Q: A lone phenylalanine is the only aromatic residue in a site rich in lysine and arginine. The site belongs to large ribosomal subunit protein bL17 from a Clostridiales bacterium, and the binder is a 77-residue minibinder.

Target: MPGIRKLGKPTDQRIAMLRQQVTDFLDKGKMETTLARAKEIAPLAEKMISLGKKNTLASRRQAMSFITREDVVTKTFKDLSARYAERDGGYTRITRIGTRRGDAAEMAVVELV

Starting binder: DEDDDDAIEIYLLLILHFDEFVEALVKYAGFKDEEEAEEFVFSFAQELYEALENGDKEEIRRLVNIFRDMYERYFAQ

In silico complex, binder last:
């Protein structure tokens, strides 16, 4: 078994997990999660879409440094930027859907509008 | 570690507010133009991320202290 200490490093795991979640969200367009996490994902996803609309070499470099899969960078710059070409911000919506039974966490759906 | 938590927050701020940091650097910190400031912000964010990924505590502390100094001089003023 690998060393358990490397698996439990919260700092690098937190950013890596957030990058993966934003990448998955941009790919799928909808995600059910806690309200707290939806509030973290939404502004980052909207930033990535704005980079796609800017569509410069610099903006693509920034997006590639955050989004974990290159096919999602391409989708964001090609499909999502075109989808929101006539809209200035507000590309996501968070809808509260009640509390989770076990820990009473407030749950939400974050989705592309 | 406090420096680790601060580094994560700084990294996310540099991503979310990239344009505002670039503008402040050109206006207040003597950067020649937006291209120079953009490269600085991008490189700083990448160094910070790599330090976090590698668990390099000394580099994390160094970069966090550099950001705090810049923030107090150019952004919070």
């Amino acid at each position: 078994m690998p060393g358990i200490r490397k698996l439990g490093k919260p700092t690098d795991q937190r950013i890596a997990m957030l990058r993966q979640q934003v990448t998955d969200f941009l790919d799928k367009g909808k995600m059910e999660t806690t309200l707290a996490r939806a509030k973290e994902i939404a502004p980052l996803a909207e930033k990535m879409i704005s980079l796609g609309k800017k569509n410069t070499l610099a903006s693509r470099r920034q997006a590639m440094s955050f989004i974990t899969r290159e096919d999602v960078v391409t989708k964001t710059f090609k499909d999502l930027s075109a989808r929101y070409a006539e809209r200035d911000g507000g590309y996501t919506r968070i809808t509260r859907i009640g509390t989770r039974r076990g820990d009473a966490a407030e749950m939400a759906v974050v989705e592309l509008v | 570690d406090e420096d680790d938590d601060d580094a994560i927050e700084i990294y996310l701020l540099l991503i979310l507010h990239f344009d505002e940091f670039v503008e402040a650097l050109v206006k207040y910190a003597g950067f020649k133009d937006e291209e120079e400031a953009e490269e600085f912000v991008f490189s700083f964010a990448q160094e910070l991320y790599e330090a976090l990924e590698n668990g390099d505590k000394e580099e994390i502390r160094r970069l966090v202290n550099i950001f705090r100094d810049m923030y107090e001089r150019y952004f919070a003023q």

How do the two fit together?

A: Every structure and binding outcome here is computed, not measured. The binder's first helix lays Ile8, Tyr11, Leu12 and Leu16 across a largely nonpolar patch that includes the target's Ile15, Leu18, Leu44 and Phe66. Its second helix reaches target Arg19 and Arg61. Each variant mutates the best binder so far, called the template, and is compared with it.

Q: Is complex formation favoured or disfavoured by L52S+K57E?

A: Favoured, the prediction says, so this becomes the template. Binder Leu52 rests against target Thr11, whereas serine only grazes that area. Glu57, in the third helix, brushes target Lys9, and the binder's Ile15 gains contact with target Phe66. Neither mutation can be credited separately.

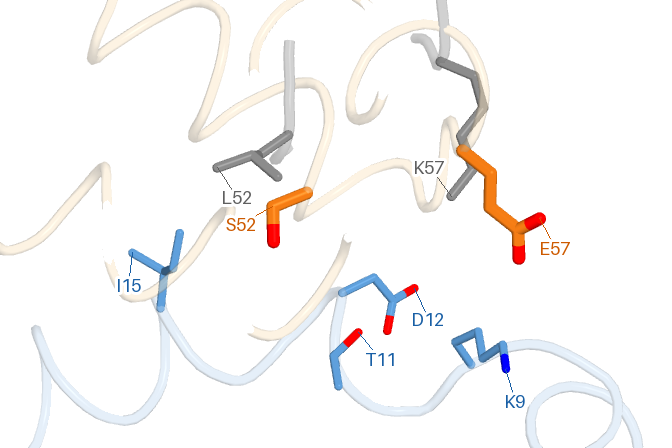
L52S+K57E near target Lys9, Thr11, Asp12 and Ile15, with old side chains gray, new ones orange and target residues blue. Dashes in these pictures mark polar contacts in a single prediction; the text follows the consensus of the predictions, so the two can differ.

Q: How does L12A+G55P stack up against the template?

A: Far behind in predicted binding. Binder Ala12 loses leucine's contacts with target Leu18 and Leu44, meeting target Ile15 in a different pose. Proline at loop position 55 gives up a faint touch on target Asp12. Lost packing or a stiffer loop could be responsible.

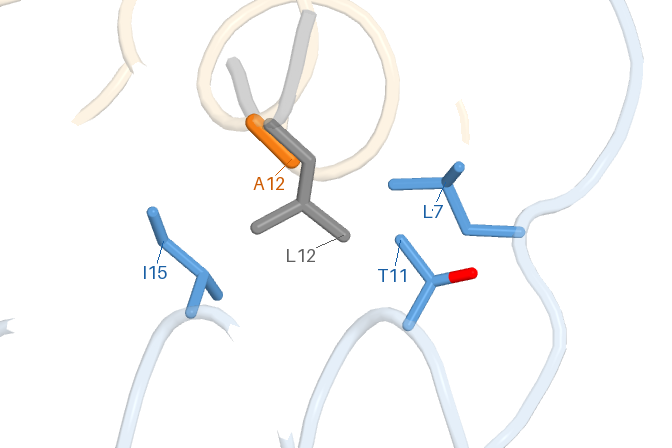
L12A near target Leu7, Thr11 and Ile15, with the old binder overlaid on the new pose.

Q: Is the binder worse after F18A+S52L?

A: Yes, it is predicted to bind much worse. Binder Phe18 lies against target Gln62, while alanine only skims target Lys47. Leu52 makes the same light contacts as serine. The binder also loses packing against target Leu18 and Phe66, and its Asp5 salt bridge to target Arg14.

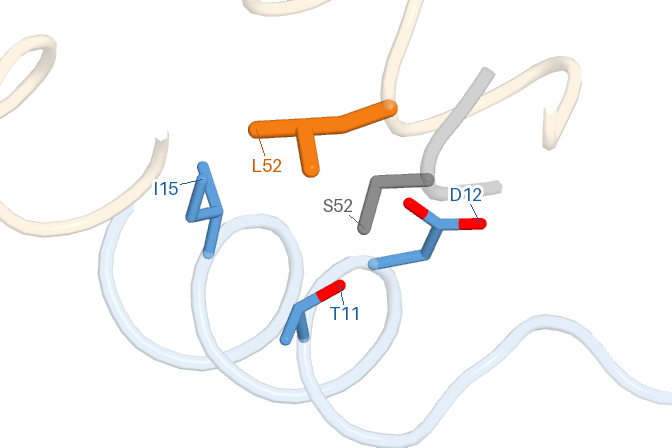
S52L beside target Thr11, Asp12 and Ile15.

Q: Does Y11H+I15T improve or worsen binding?

A: It worsens predicted binding greatly, and no reliable pose emerges. In the template, both first-helix residues touch target Phe66, and Tyr11 also covers target Ile15. Smaller, more polar side chains probably suit this greasy surface poorly.

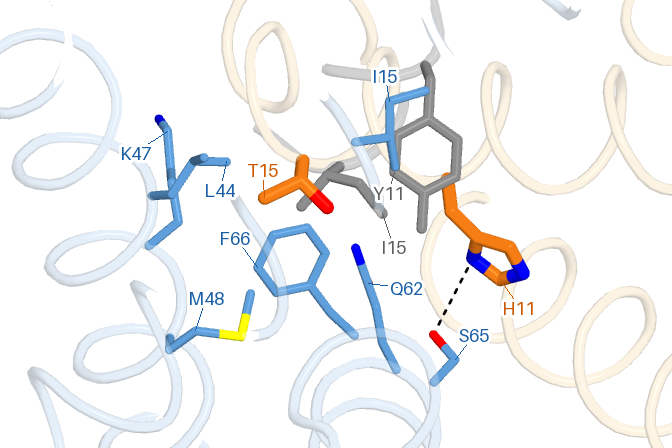
Y11H+I15T amid target Ile15, Leu44, Gln62 and Phe66.

Q: After Y11Q+F18W, does binding go down?

A: Yes, the prediction drops steeply, and the binder cannot be placed with confidence. Glutamine removes the ring that covers target Ile15 and Phe66, while tryptophan enlarges the one beside target Gln62. Either could spoil the fit.

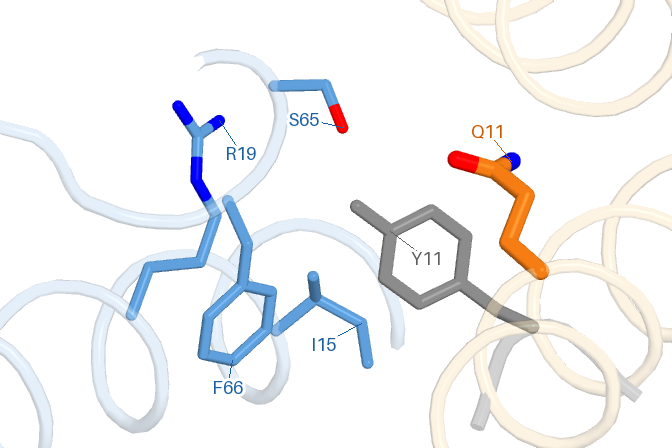
Y11Q near target Ile15, Arg19, Ser65 and Phe66.

Q: Is the complex favoured or disfavoured by S52A+E53R?

A: Strongly disfavoured in the model. Binder Ala52 gains contact with target Thr11, but Arg53 loses the backbone hydrogen bond that Glu53 makes with target Asp12. The pose shifts and the Asp5 bridge to target Arg14 breaks. Positive charge may be unwelcome near so basic a site.

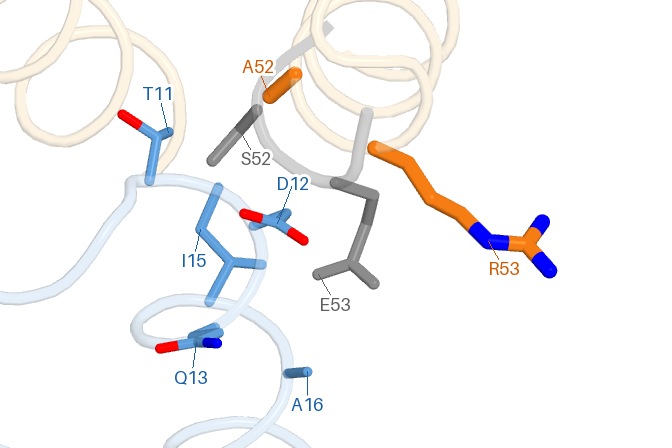
S52A+E53R beside target Thr11, Asp12 and Gln13.

Q: How does L12A+L16E compare with the template?

A: Far behind, by prediction, with no trustworthy pose. These first-helix leucines together cover target Leu18, Pro43 and Leu44. Shortening one and charging the other plausibly dismantles that hydrophobic contact.

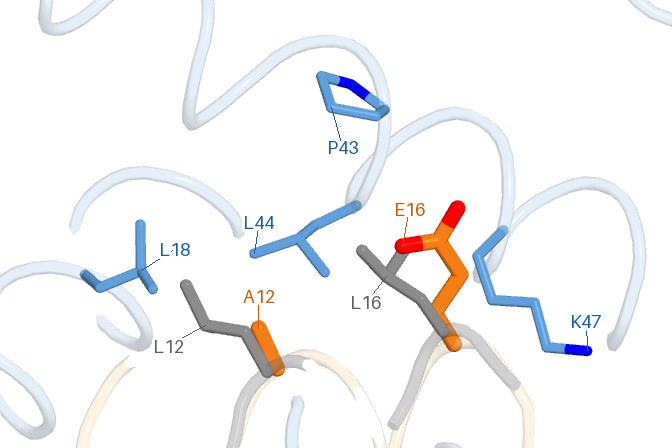
L12A+L16E near target Leu18, Pro43, Leu44 and Lys47.

Q: Is it a worse binder with E39G?

A: Yes, far worse as modelled, and its placement becomes uncertain. Binder Glu39 forms a salt bridge with target Arg61. Glycine removes the charge and may also loosen the second helix.

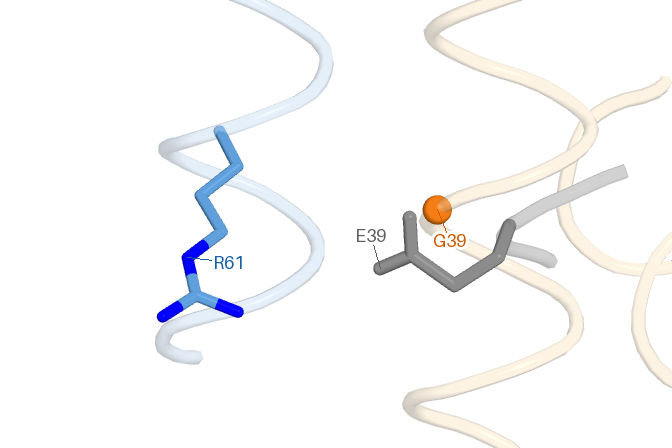
E39G opposite target Arg61.

Q: Does A45Q improve or worsen binding?

A: Neither; it is predicted to be about neutral, so Ala45 stays. This second-helix alanine has no lasting target contact, and glutamine only just reaches target Ser65, apparently too lightly to matter.

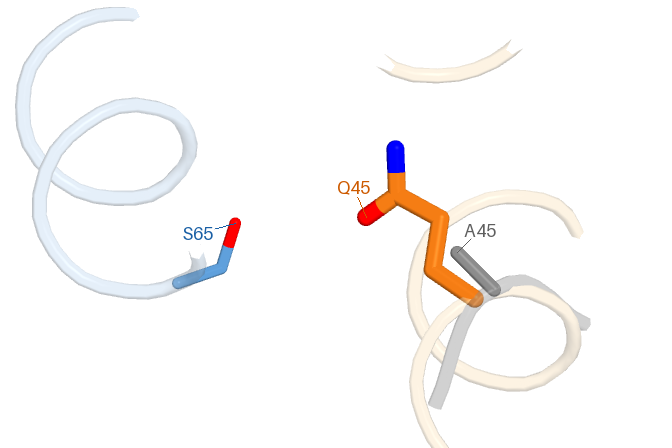
A45Q near target Ser65.

Q: Does binding fall after L16N+Y49V?

A: Yes, predicted binding falls sharply, with no dependable pose. Asparagine puts a polar group where leucine meets target Pro43 and Leu44. Valine cannot reproduce Tyr49's hydrogen bond to target Arg19, and offers less surface to target Ile15 and Ala16. The two effects cannot be separated.

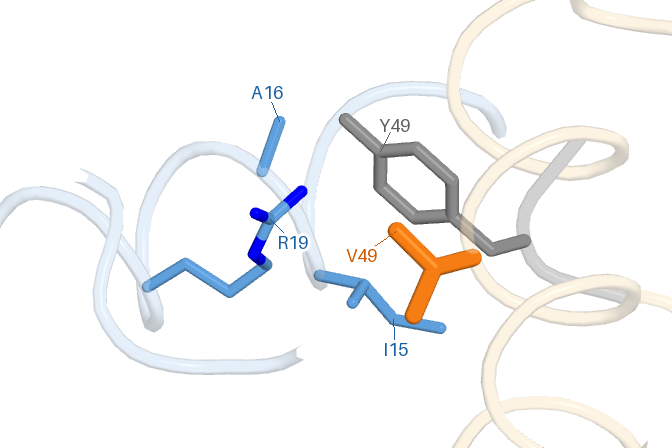
Y49V near target Ile15, Ala16 and Arg19.

Q: Does E38F favour or disfavour the complex?

A: It favours it in the prediction, and Phe38 enters the template. Glutamate at this second-helix position has no stable partner, whereas the ring settles against target Ala58, Arg61 and Gln62. Binder Phe42 trades target Gln62 for Ser65. Covering Ala58 and the carbon stems of polar side chains probably supplies the gain.

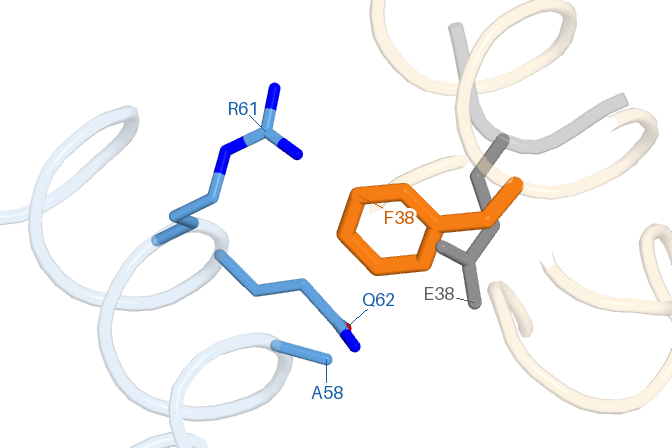
E38F beside target Ala58, Arg61 and Gln62.

Q: Where does H17Y+S52L stand against the template?

A: Ahead in predicted binding, so both mutations carry forward. Binder position 17, in the first helix, makes no sustained target contact as either residue. Leu52 exchanges the hydrogen bond that serine now makes to the target's Asp12 backbone for packing against target Thr11. Since leucine's earlier removal also accompanied a gain, these contacts do not explain the result.

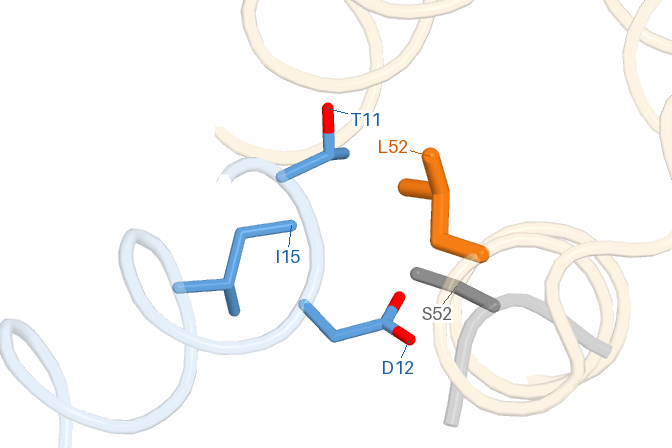
S52L near target Thr11, Asp12 and Ile15.

Q: Is the binder worse with I8W+F42H?

A: Yes, predicted binding is much poorer and the pose is unresolved. Binder Ile8 nestles among target Thr11, Arg14 and Ile15, where tryptophan may be too bulky. Histidine also makes Phe42's contact with target Arg61 and Ser65 more polar.

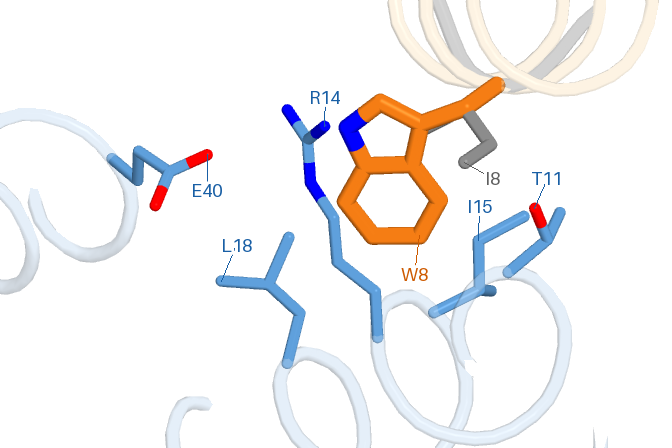
I8W near target Thr11, Arg14, Ile15 and Leu18, with the variant overlaid on the earlier pose.

Q: Does I8A+F38L help or hurt binding?

A: It hurts considerably in the model. Of isoleucine's three target partners, Ala8 keeps only Ile15. Leu38 loses target Gln62 and scarcely reaches Ala58. A new hydrogen bond from binder Asp5 to target Thr11 apparently cannot offset the reduced packing.

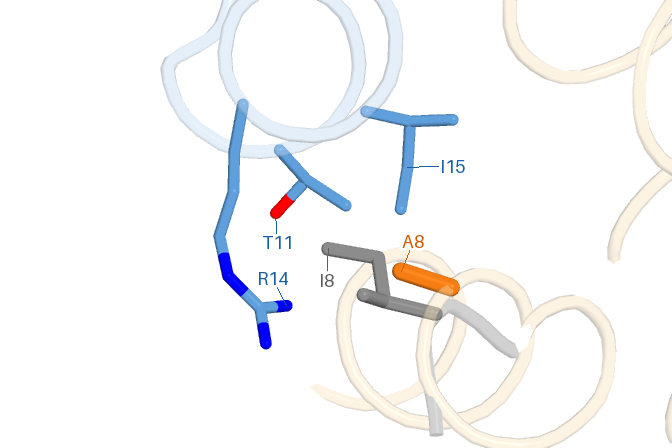
I8A near target Thr11, Arg14 and Ile15.

Q: Does binding go down after Y11W?

A: Yes, it is predicted to weaken. Tryptophan keeps tyrosine's contacts with target Ile15 and Phe66 and adds Arg19, so lost contacts do not explain it. The larger ring may simply fit less comfortably.

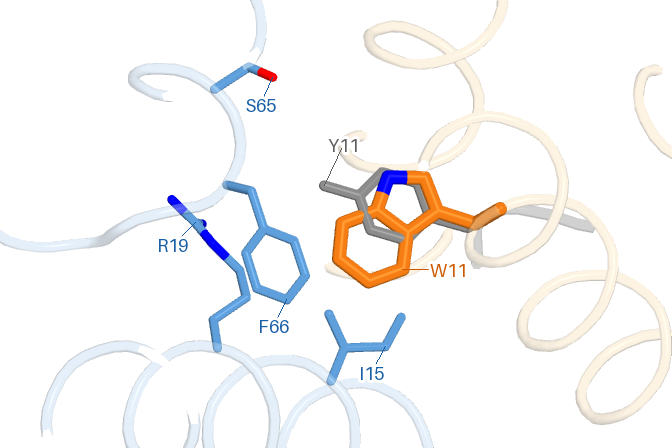
Y11W beside target Ile15, Arg19, Ser65 and Phe66.

Q: Is complex formation favoured or disfavoured by E39G+L52M?

A: Heavily disfavoured, as computed. The bridge to target Arg61 disappears, and methionine only skirts target Thr11 where leucine sits against it. The pose shifts, and binder Asp4 loses its salt bridge to target Lys9. E39G is damaging alone, so methionine's share is unclear.

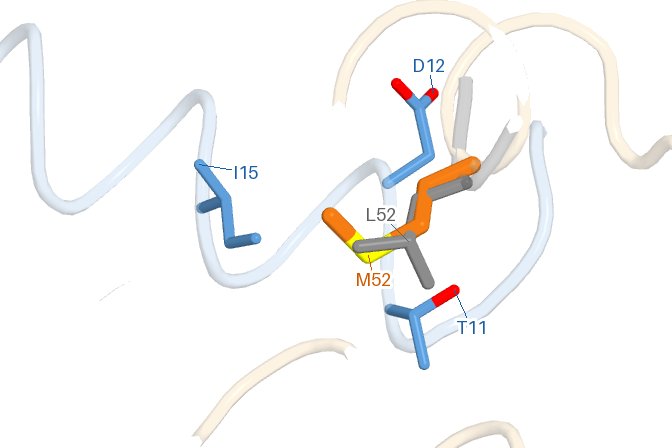
L52M near target Thr11, Asp12 and Ile15.

Q: How does E57S measure up to the template?

A: Roughly level in predicted binding, and Glu57 stays. Both side chains only brush target Lys9, suggesting that negative charge here contributes little in this template.

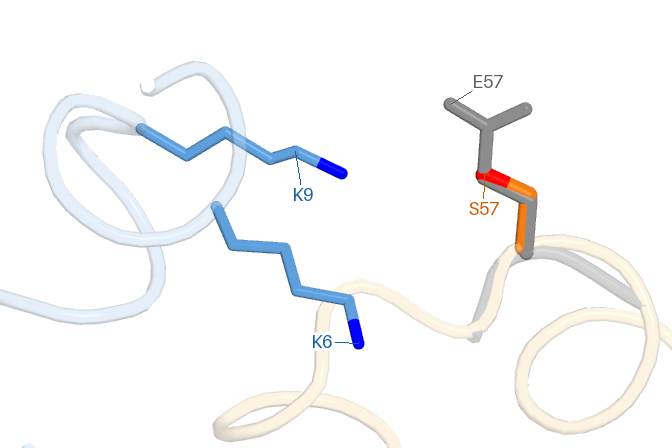
E57S near target Lys6 and Lys9.

Q: Is the binder worse after E39M?

A: Yes, it is expected to bind worse. Methionine merely grazes target Arg61, and the Asp4 bridge to target Lys9 is lost too. Methionine suits a helix, which may explain why it costs less than glycine, but the remaining loss points to the value of glutamate's charge.

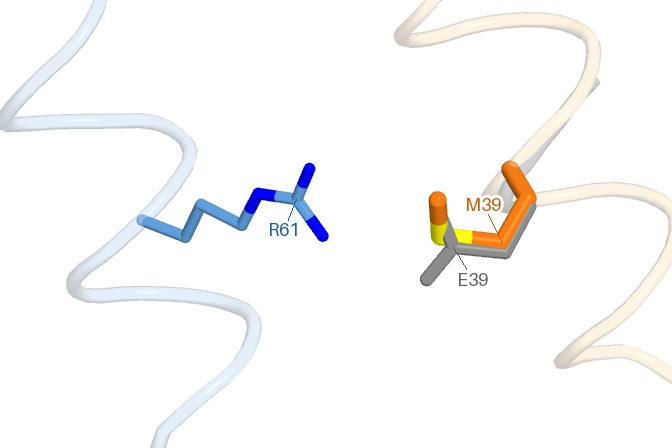
E39M opposite target Arg61.

Q: Does Y49E improve or worsen binding?

A: It improves predicted binding and joins the template. Glutamate keeps tyrosine's contact with target Ile15 and replaces the hydrogen bond to target Arg19 with a salt bridge, the likely source of the gain. Binder Leu52 also gains packing and a backbone hydrogen bond with target Asp12, while Glu57 settles against target Lys9.

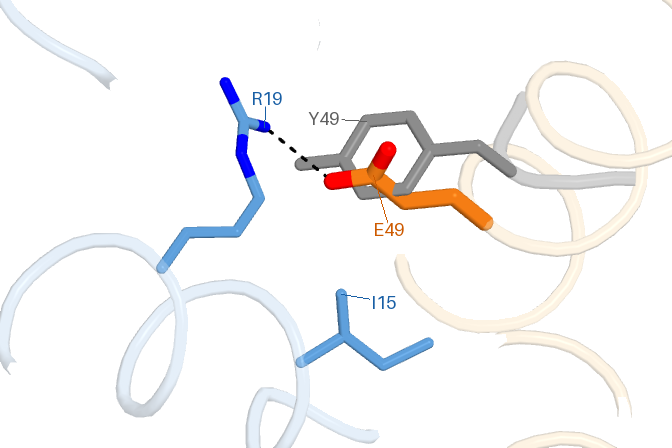
Y49E beside target Ile15 and Arg19.

Q: Which design is best overall?

A: The one carrying H17Y+E38F+Y49E+K57E, with its original Leu52 restored. It is predicted to bind far better than the starting binder, with a confidently modelled interface.

Final binder: DEDDDDAIEIYLLLILYFDEFVEALVKYAGFKDEEEAFEFVFSFAQELEEALENGDEEEIRRLVNIFRDMYERYFAQ

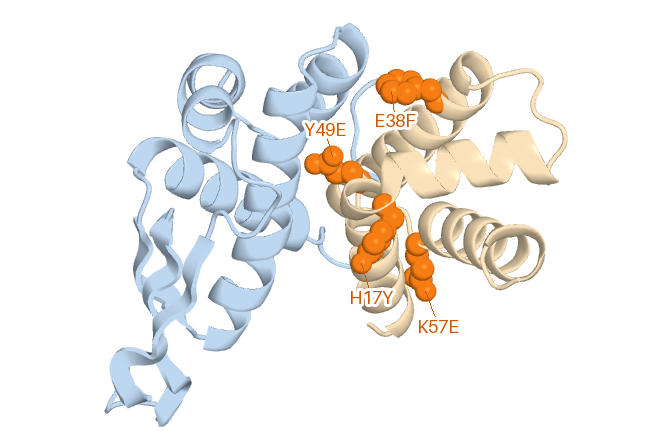
The final complex, with the target pale blue, the binder pale orange and side chains that differ from the start as orange spheres.

Q: What does this target want from a binder?

A: The predictions favour a hydrophobic centre bordered by acids. On the binder's first helix, Ile8, Tyr11, Leu12, Ile15 and Leu16 cover target Ile15, Leu18, Pro43, Leu44 and Phe66. Binder phenylalanines 18, 38 and 42 extend that cover over the target helix running from Ala58 to Ser65. Evidence for most of these comes from paired mutations, though Phe38's benefit stands alone.

At the border, the predictions favour binder Glu39 opposite target Arg61 and Glu49 opposite target Arg19. Binder Asp1 and Asp4 also pair with target Lys9, Asp5 with target Arg14, and Asp19 with target Lys54, though none is mutated here. Binder positions 45 and 57 tolerate the polar replacements tried, and the preference at 52 remains unsettled.

The changes to avoid, by these predictions, are shrinking the central side chains or making them polar, enlarging Tyr11 to tryptophan, and removing the charge at position 39, especially with glycine.